# Tuning an antibody Fv against an HMA domain-containing protein

The starting design was an antibody Fv that sat across two helical stretches of an HMA domain-containing protein and reached onto the neighbouring loops and strand. All structures and binding effects described here were predicted by computation, with nothing measured in the lab.

Target sequence: MTSHRYEFRIAGHLAPSTREAFEGMTVRDAPPETVVRGTVVDDAHLHGVLALIQDLGLQVVAVQRVED

Starting design: VH: EVQLVESGGGLVQPGGSLRLSCATSGFIFRVFFMSWVRQPPGKALEWLGFIRSRAMGYTTEYSASVKGRFSISRDNSQSILYLQMNTLRAEDSATYYCARSLFPHSPMTYWGQGTSVTVSS VL: DIVMTQSPSSLAVSAGEKVTMSCKSSQSLRYGDSDIYLLAWYQQKPGQSPKLLIYWASRRHSGVPDRFTGSGSGTDFTLTINGVQAEDLAVYYCKQNLSGVTFGGGTKLELK

Co-folded model of the target and the binder:
Amino acid sequence: MTSHRYEFRIAGHLAPSTREAFEGMTVRDAPPETVVRGTVVDDAHLHGVLALIQDLGLQVVAVQRVED
Amino acid sequence: EVQLVESGGGLVQPGGSLRLSCATSGFIFRVFFMSWVRQPPGKALEWLGFIRSRAMGYTTEYSASVKGRFSISRDNSQSILYLQMNTLRAEDSATYYCARSLFPHSPMTYWGQGTSVTVSS
Amino acid sequence: DIVMTQSPSSLAVSAGEKVTMSCKSSQSLRYGDSDIYLLAWYQQKPGQSPKLLIYWASRRHSGVPDRFTGSGSGTDFTLTINGVQAEDLAVYYCKQNLSGVTFGGGTKLELK
Repeated sequence: MTSHRYEFRIAGHLAPSTREAFEGMTVRDAPPETVVRGTVVDDAHLHGVLALIQDLGLQVVAVQRVED
Repeated sequence: EVQLVESGGGLVQPGGSLRLSCATSGFIFRVFFMSWVRQPPGKALEWLGFIRSRAMGYTTEYSASVKGRFSISRDNSQSILYLQMNTLRAEDSATYYCARSLFPHSPMTYWGQGTSVTVSS
Repeated sequence: DIVMTQSPSSLAVSAGEKVTMSCKSSQSLRYGDSDIYLLAWYQQKPGQSPKLLIYWASRRHSGVPDRFTGSGSGTDFTLTINGVQAEDLAVYYCKQNLSGVTFGGGTKLELK
């Protein structure tokens, strides 16, 4: 299982405390979305990031593997 | 700003009990794993255990050295982490730190300042 | 349990020198079949709590100066400080989190 970089596009703007939850990843505004990008080490990690987004009450617009 | 503040340390007799608290602020507490790490005076860091995030069911894991004597809990409404220490021994004398991490494979990125526990007759 | 062995236990250097310290694990810290090693380095200055420097063997934590470099793979890892400064005087701990969490015994860095 090889690590990959992923981009998570999230609807809306994230408040500072919510952005802090994406530790180790980059978070940038791309209105009307927020883009979270970082290294995902395996499928369990990918599911962990998606579960985090869901737990925060956020809406995922897209998930893409970006650099290979 | 992320803050972690330990409290509840002090002097306790062998066989006694003590509960430590770690008050947290500046982040969404429920999404993080929280660890306890101790350091006896002049010695190395020793991980004691952690409690997982809400997404992972708030389950716990302990080091062999404290399993069965210590328990970790969290009050997610108040953003406070706890360490219940029972059957204390002299070798439990240390500075106790709480620390935050996001996932099982993640490092501990923020640490508190520590609270001192002395077990002495 | 994974045993973490750090060497040397202490060393003294002159400001501006290059410092290298070793961390060895009793088994590979490779995460599954990935290219990730679950090894981190922490700095602890006198009277302070630990601070994260390096994670996944070679990734520098945000705000850590470029003079700190982590390297290694498998069971052998190295922390390098290129041009030691006075504020780098500390004890350095490696830590694995592949199976439970284990810290090394530490390496104390002093100025001559």

HC and LC mark the binder's heavy and light chains, numbered sequentially along each chain rather than by an antibody scheme.

The heavy chain covered the helices. HC Arg100 formed salt bridges with target Glu20 and Glu23, while HC Arg30 and HC Arg54 paired with target Asp55. Between these acidic sites, HC Val31, Phe32, Leu102 and Phe103 lay on a largely nonpolar surface that included target Ala21, Val49, Leu52 and Leu56. The light chain gathered around target Thr39, Val41 and Asp42. Each variant was built on the running best and compared with it.

## 1. HC Arg100Thr

This mutation was predicted to diminish binding sharply. The arginine in CDR-H3 had bridged target Glu20 and Glu23, and with threonine the complex could not be modelled reliably. A short, neutral side chain presumably lacked both the reach and the charge to serve that acidic pair. The starting design remained the running best.

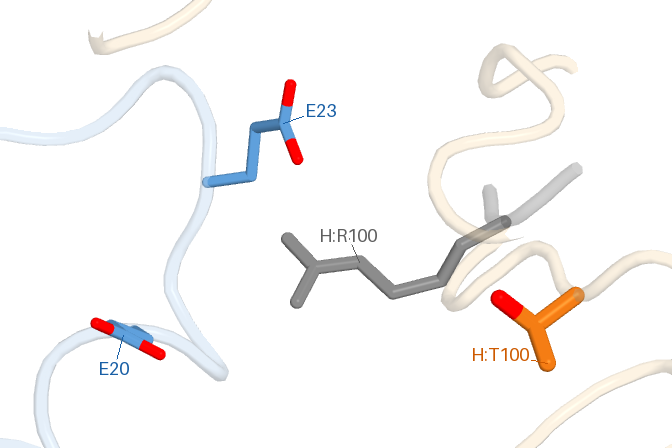
HC Arg100Thr beside target Glu20 and Glu23, with the old side chain in gray, the new one in orange and target residues in blue. The close-ups each come from a single predicted structure, whose polar contacts are dashed; the discussion ignores those that don't recur across predictions.

## 2. HC Thr109Lys

Predicted affinity was lower with lysine at this CDR-H3 position. Threonine had rested against target Glu23 and hydrogen-bonded to it. Lysine kept the contact but lost the hydrogen bond and formed no salt bridge. A positive charge near a glutamate looks attractive, but the short hydroxyl side chain probably had the better geometry. Threonine stayed.

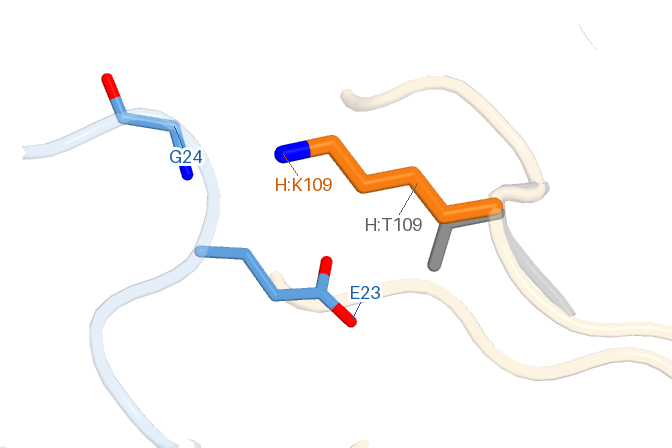
HC Thr109Lys with target Glu23 and Gly24.

## 3. HC Arg54Tyr

Tyrosine here was predicted to be very harmful, and it was dropped. The CDR-H2 arginine had lain against target Asp55 and made a salt bridge with it. The variant gave no trustworthy binding geometry, so its contacts could not be read. Tyrosine can donate a hydrogen bond but carries no positive charge, which was the likely shortfall.

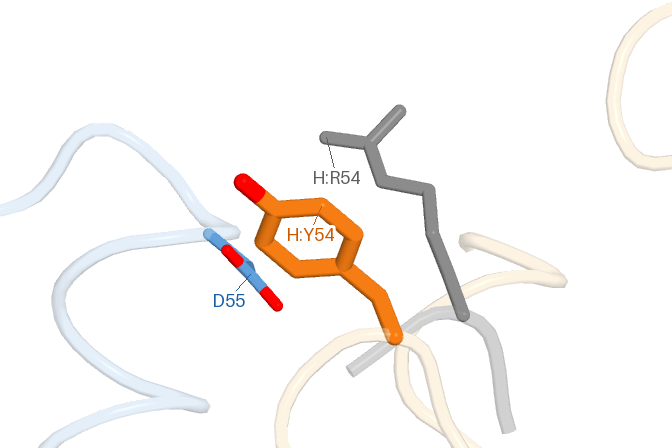
HC Arg54Tyr near target Asp55.

## 4. HC Arg30Lys + HC Phe32Leu

Together, these CDR-H1 mutations were predicted to diminish binding greatly. HC Arg30 had made a salt bridge with target Asp55 and a hydrogen bond to its backbone, while HC Phe32 had covered target Ala21. The variant's placement on the target was uncertain. Lysine keeps the charge with fewer hydrogen-bond donors, and leucine is smaller than phenylalanine, so either could have contributed. Neither was kept.

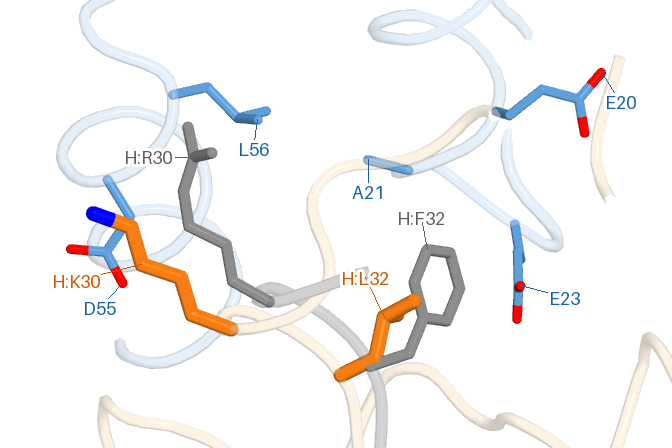
HC Arg30Lys + HC Phe32Leu with target Glu20, Ala21, Glu23, Asp55 and Leu56.

## 5. HC Arg100Asn

Predicted affinity fell steeply with asparagine. In place of the arginine's salt bridges to target Glu20 and Glu23, there was again no dependable model of the complex. Asparagine, like threonine, is polar but short and uncharged, suggesting that hydrogen-bonding ability alone was insufficient here. Arginine was retained.

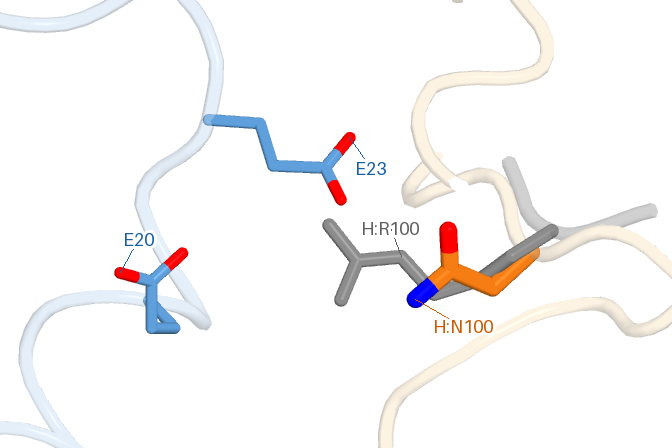
HC Arg100Asn with target Glu20 and Glu23.

## 6. LC Ser34Thr

This mutation was predicted to boost binding substantially, and the variant became the running best. The CDR-L1 serine had only grazed target Met1 and Val41. Threonine grazed the same residues and also Asp42. Its extra methyl group may have steadied the loop or filled a little space while preserving the hydroxyl, but such faint contacts did not explain the size of the gain.

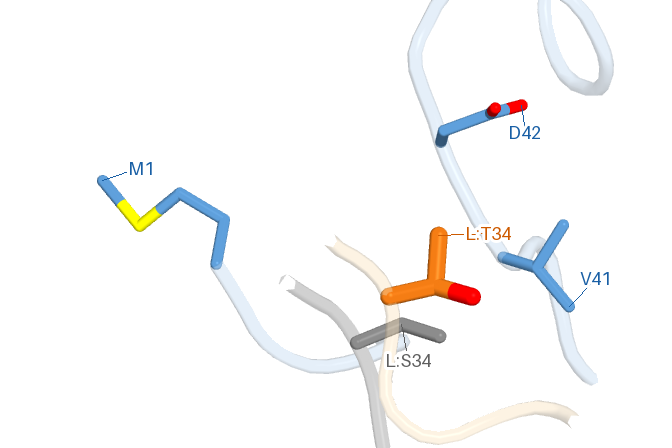
LC Ser34Thr with target Met1, Val41 and Asp42.

## 7. LC Arg30Leu

Leucine at this CDR-L1 position was predicted to be harmful and was not adopted. Neither side chain touched the target consistently, and LC Ile36 actually picked up a contact with target Ser3. The contacts therefore offered no explanation. Losing a positive charge near an acidic target, or disturbing the loop, might have mattered.

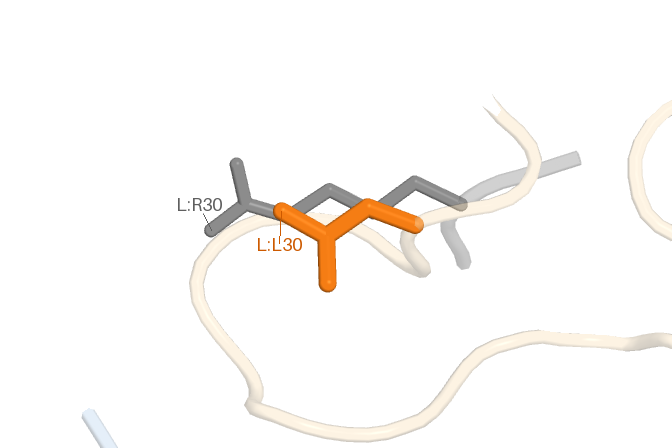
LC Arg30Leu, with no target residue close enough to be drawn.

## 8. HC His105Ile

Predicted affinity rose with isoleucine in this part of CDR-H3. Both the old and new side chains leaned against target His45. Elsewhere, HC Phe103 gained a contact with target Leu52, and HC Val31 gained one with target Asp55. The branched, nonpolar side chain may have let the heavy chain settle more snugly on the helix. This variant became the running best, carrying LC Ser34Thr with it.

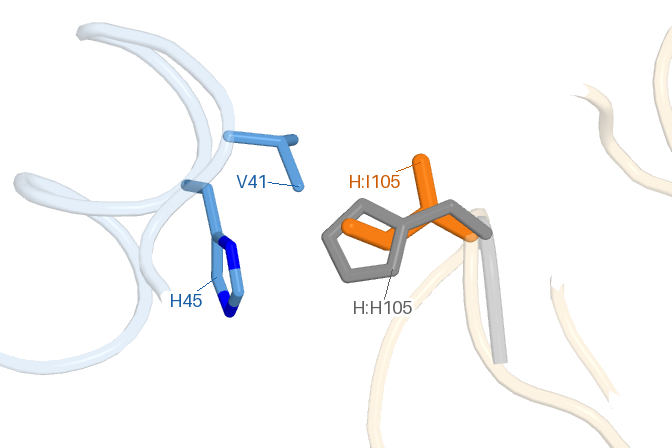
HC His105Ile with target Val41 and His45.

## 9. HC Phe32Tyr

Adding a hydroxyl to this CDR-H1 ring was predicted to diminish binding. Phenylalanine had sat against target Ala21, whereas tyrosine gave up that contact and hydrogen-bonded to target Glu20. The new bond apparently did not repay the lost nonpolar contact, perhaps because polar groups must shed water before they pair. Phenylalanine stayed.

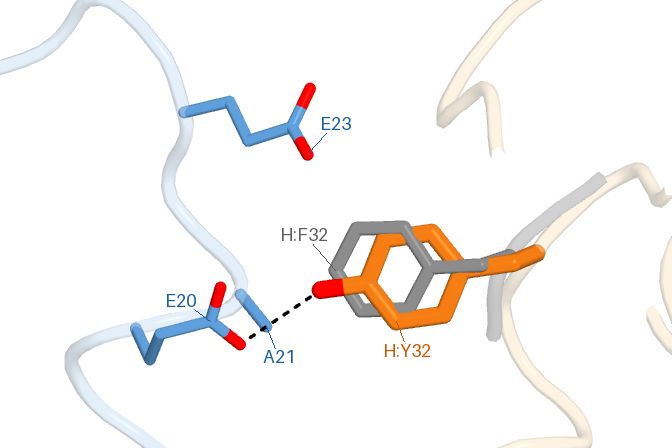
HC Phe32Tyr with target Glu20, Ala21 and Glu23.

## 10. HC Arg100His

Histidine was predicted to be strongly harmful. It only brushed target Glu23, and the arginine's salt bridges to Glu20 and Glu23 were gone. Histidine is shorter than arginine and mostly uncharged at neutral pH. Taken with threonine and asparagine, the result pointed to a need for a long, positively charged side chain, and the running best was unchanged.

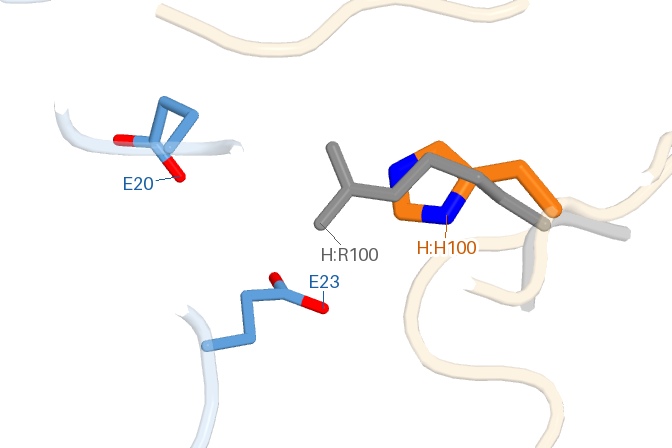
HC Arg100His with target Glu20 and Glu23.

## 11. LC Tyr37Asn

This swap was predicted to be harmless, leaving binding about the same. Neither tyrosine nor asparagine at this CDR-L1 position made lasting contact with the target, which was consistent with its tolerating a much smaller side chain. With no clear benefit, the mutation was not carried forward.

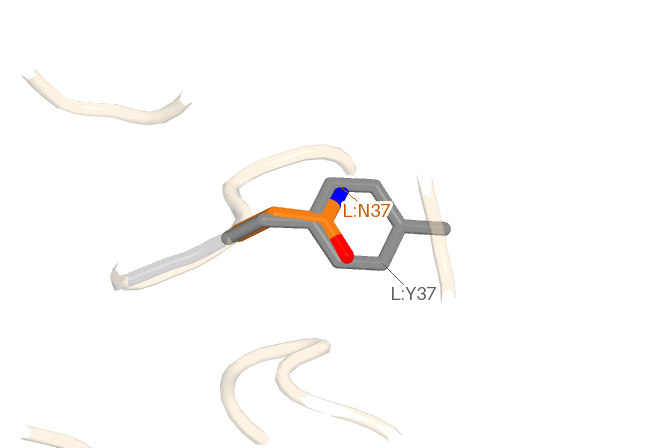
LC Tyr37Asn, where no target residue lies near enough to appear.

## 12. HC Phe27Met + HC Tyr58Phe

The pair was predicted to be helpful, and both mutations entered the running best. In CDR-H1, methionine skimmed target Ser17 and Glu20 much as phenylalanine had. In CDR-H2, neither ring at position 58 engaged the target steadily. HC Arg54, however, regained the close fit against target Asp55 that it had shown in the starting design. A subtle adjustment of the loops was a plausible cause, but neither mutation was tested alone, so the credit could not be assigned.

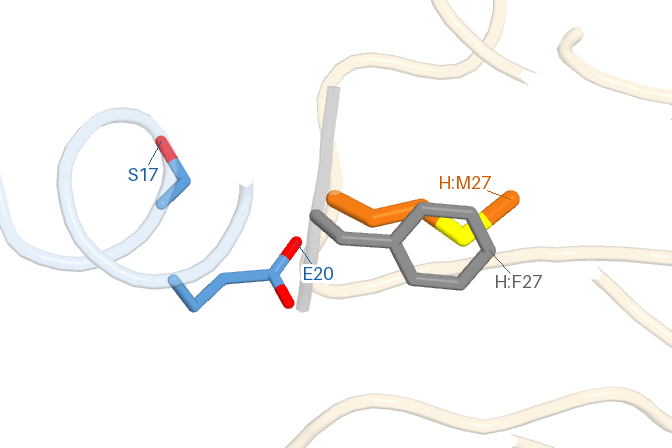
HC Phe27Met with target Ser17 and Glu20.

## 13. HC Phe103Val

Predicted affinity was far lower with valine. The CDR-H3 phenylalanine had spread across target His45, Gly48, Val49 and Leu52, and without it no convincing bound arrangement emerged. Glycine has no side chain and leaves room on a helix surface for a broad ring. Valine, though also hydrophobic, was probably too small to fill that space. Phenylalanine was kept.

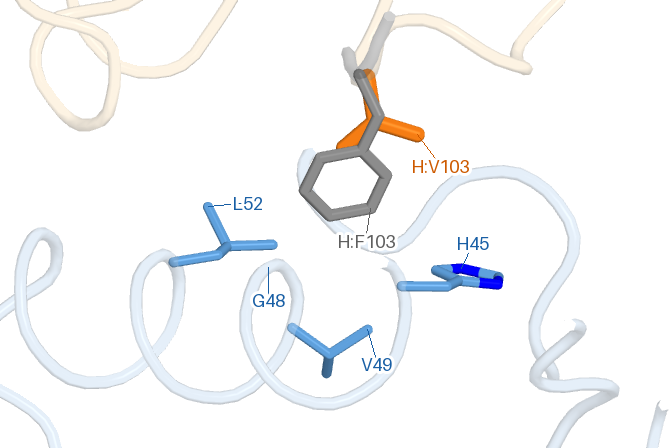
HC Phe103Val with target His45, Gly48, Val49 and Leu52.

## 14. LC Thr34Val

Valine was predicted to diminish binding relative to threonine, which stayed in place. Threonine had made glancing contacts with target Met1, Val41 and Asp42. Valine instead pressed against target Met1 and Thr2, while LC Arg59 lost its close fit against target Thr39. Valine resembles threonine in shape but lacks its hydroxyl, whereas serine has the hydroxyl without the branch. The position therefore seemed to favor having both.

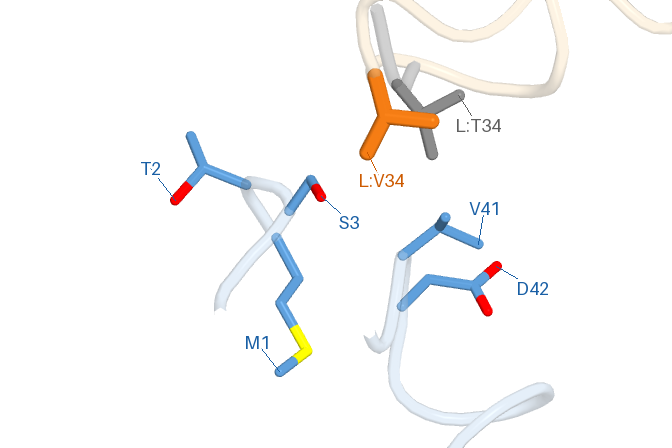
LC Thr34Val with target Met1, Thr2, Ser3, Val41 and Asp42.

## 15. HC Arg30Gly + LC Tyr55Val

This combination was predicted to be harmful and was discarded. Glycine left only a faint contact with target Asp55, without the arginine's salt bridge or backbone hydrogen bond. In the LC framework, valine lost the tyrosine's light touch on target Gly24, and neighbouring LC Trp56 came away from target His45. The missing salt bridge was an obvious suspect, but either mutation could have weakened the interface.

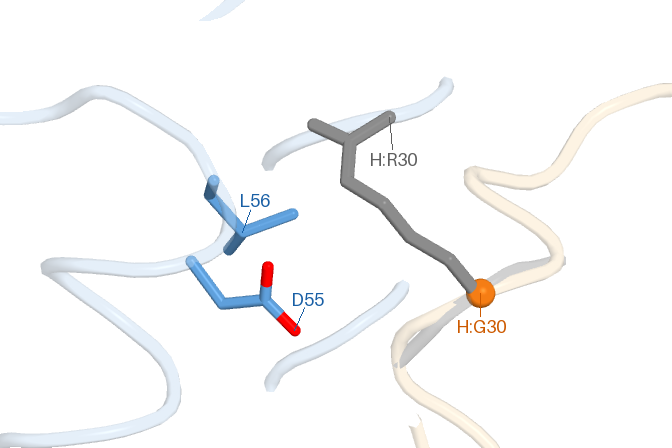
HC Arg30Gly with target Asp55 and Leu56.

## 16. LC Asp33Val

Predicted affinity dropped with valine at this CDR-L1 position, so aspartate remained. Both residues made only marginal contact with target Met1, leaving the result unexplained by the interface. Aspartate often supports turns and is comfortable in water, so valine may have suited the loop itself less well.

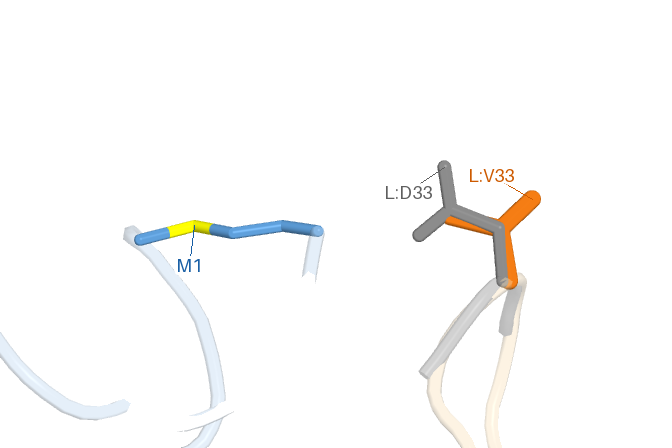
LC Asp33Val near target Met1.

## 17. HC Leu102Asn + HC Tyr110Phe

These CDR-H3 mutations were together predicted to diminish binding, and neither was adopted. Leucine had contacted target Glu23 and Leu52. Asparagine stayed against Glu23 and hydrogen-bonded to the backbone of target Ala21 and Glu23, but lost Leu52. At HC position 110, a slight contact moved from target Glu20 to Glu23. HC Ile28 also shifted from target Ser17 to Thr18, and LC Trp56 gained a contact with target Thr39. Trading hydrophobic contact for hydrogen bonds may have been costly, although the paired mutations left the cause open.

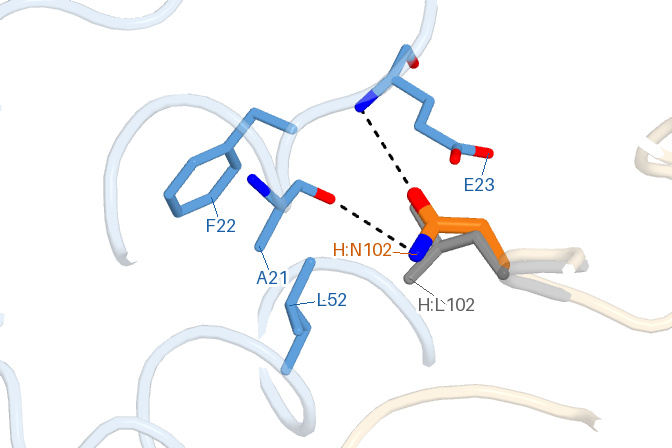
HC Leu102Asn with target Ala21, Phe22, Glu23 and Leu52.

## The final design and what the target favors

The best design overall carried HC Phe27Met + HC Tyr58Phe + HC His105Ile + LC Ser34Thr. Its predicted affinity was much higher than that of the starting design, and its interface was modelled with confidence.

Final design: VH: EVQLVESGGGLVQPGGSLRLSCATSGMIFRVFFMSWVRQPPGKALEWLGFIRSRAMGFTTEYSASVKGRFSISRDNSQSILYLQMNTLRAEDSATYYCARSLFPISPMTYWGQGTSVTVSS VL: DIVMTQSPSSLAVSAGEKVTMSCKSSQSLRYGDTDIYLLAWYQQKPGQSPKLLIYWASRRHSGVPDRFTGSGSGTDFTLTINGVQAEDLAVYYCKQNLSGVTFGGGTKLELK

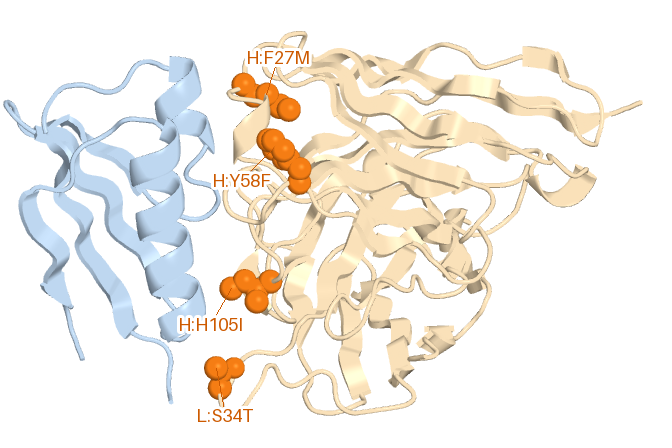
The whole final complex, with the target in pale blue, the binder in pale orange and side chains that differ from the start as orange spheres.

The predictions favored long, positive side chains at the target's acidic sites: HC Arg100 for Glu20 and Glu23, and HC Arg54 for Asp55. HC Arg30 also engaged Asp55, though it was only changed alongside other mutations. Beside target Glu23, the small hydrogen-bonding HC Thr109 did better than another positive charge.

Between those sites, the models favored nonpolar coverage: a large ring at HC 103 over target Gly48, Val49 and Leu52, phenylalanine at HC 32 over Ala21, and isoleucine at HC 105 against His45. Leucine at HC 102 probably belonged in this group too. On the light chain, Tyr31, Ile36, Trp56 and Arg59 held the region around target Thr39, Val41 and Asp42 but were never varied, while threonine was the preferred residue at LC 34.

The predictions argued against neutralizing the salt bridges, shrinking HC Phe103, exchanging nonpolar contacts for new hydrogen bonds, or making the charged CDR-L1 residues LC Arg30 and Asp33 hydrophobic. They favored keeping the charged and aromatic anchors intact and making modest changes around them.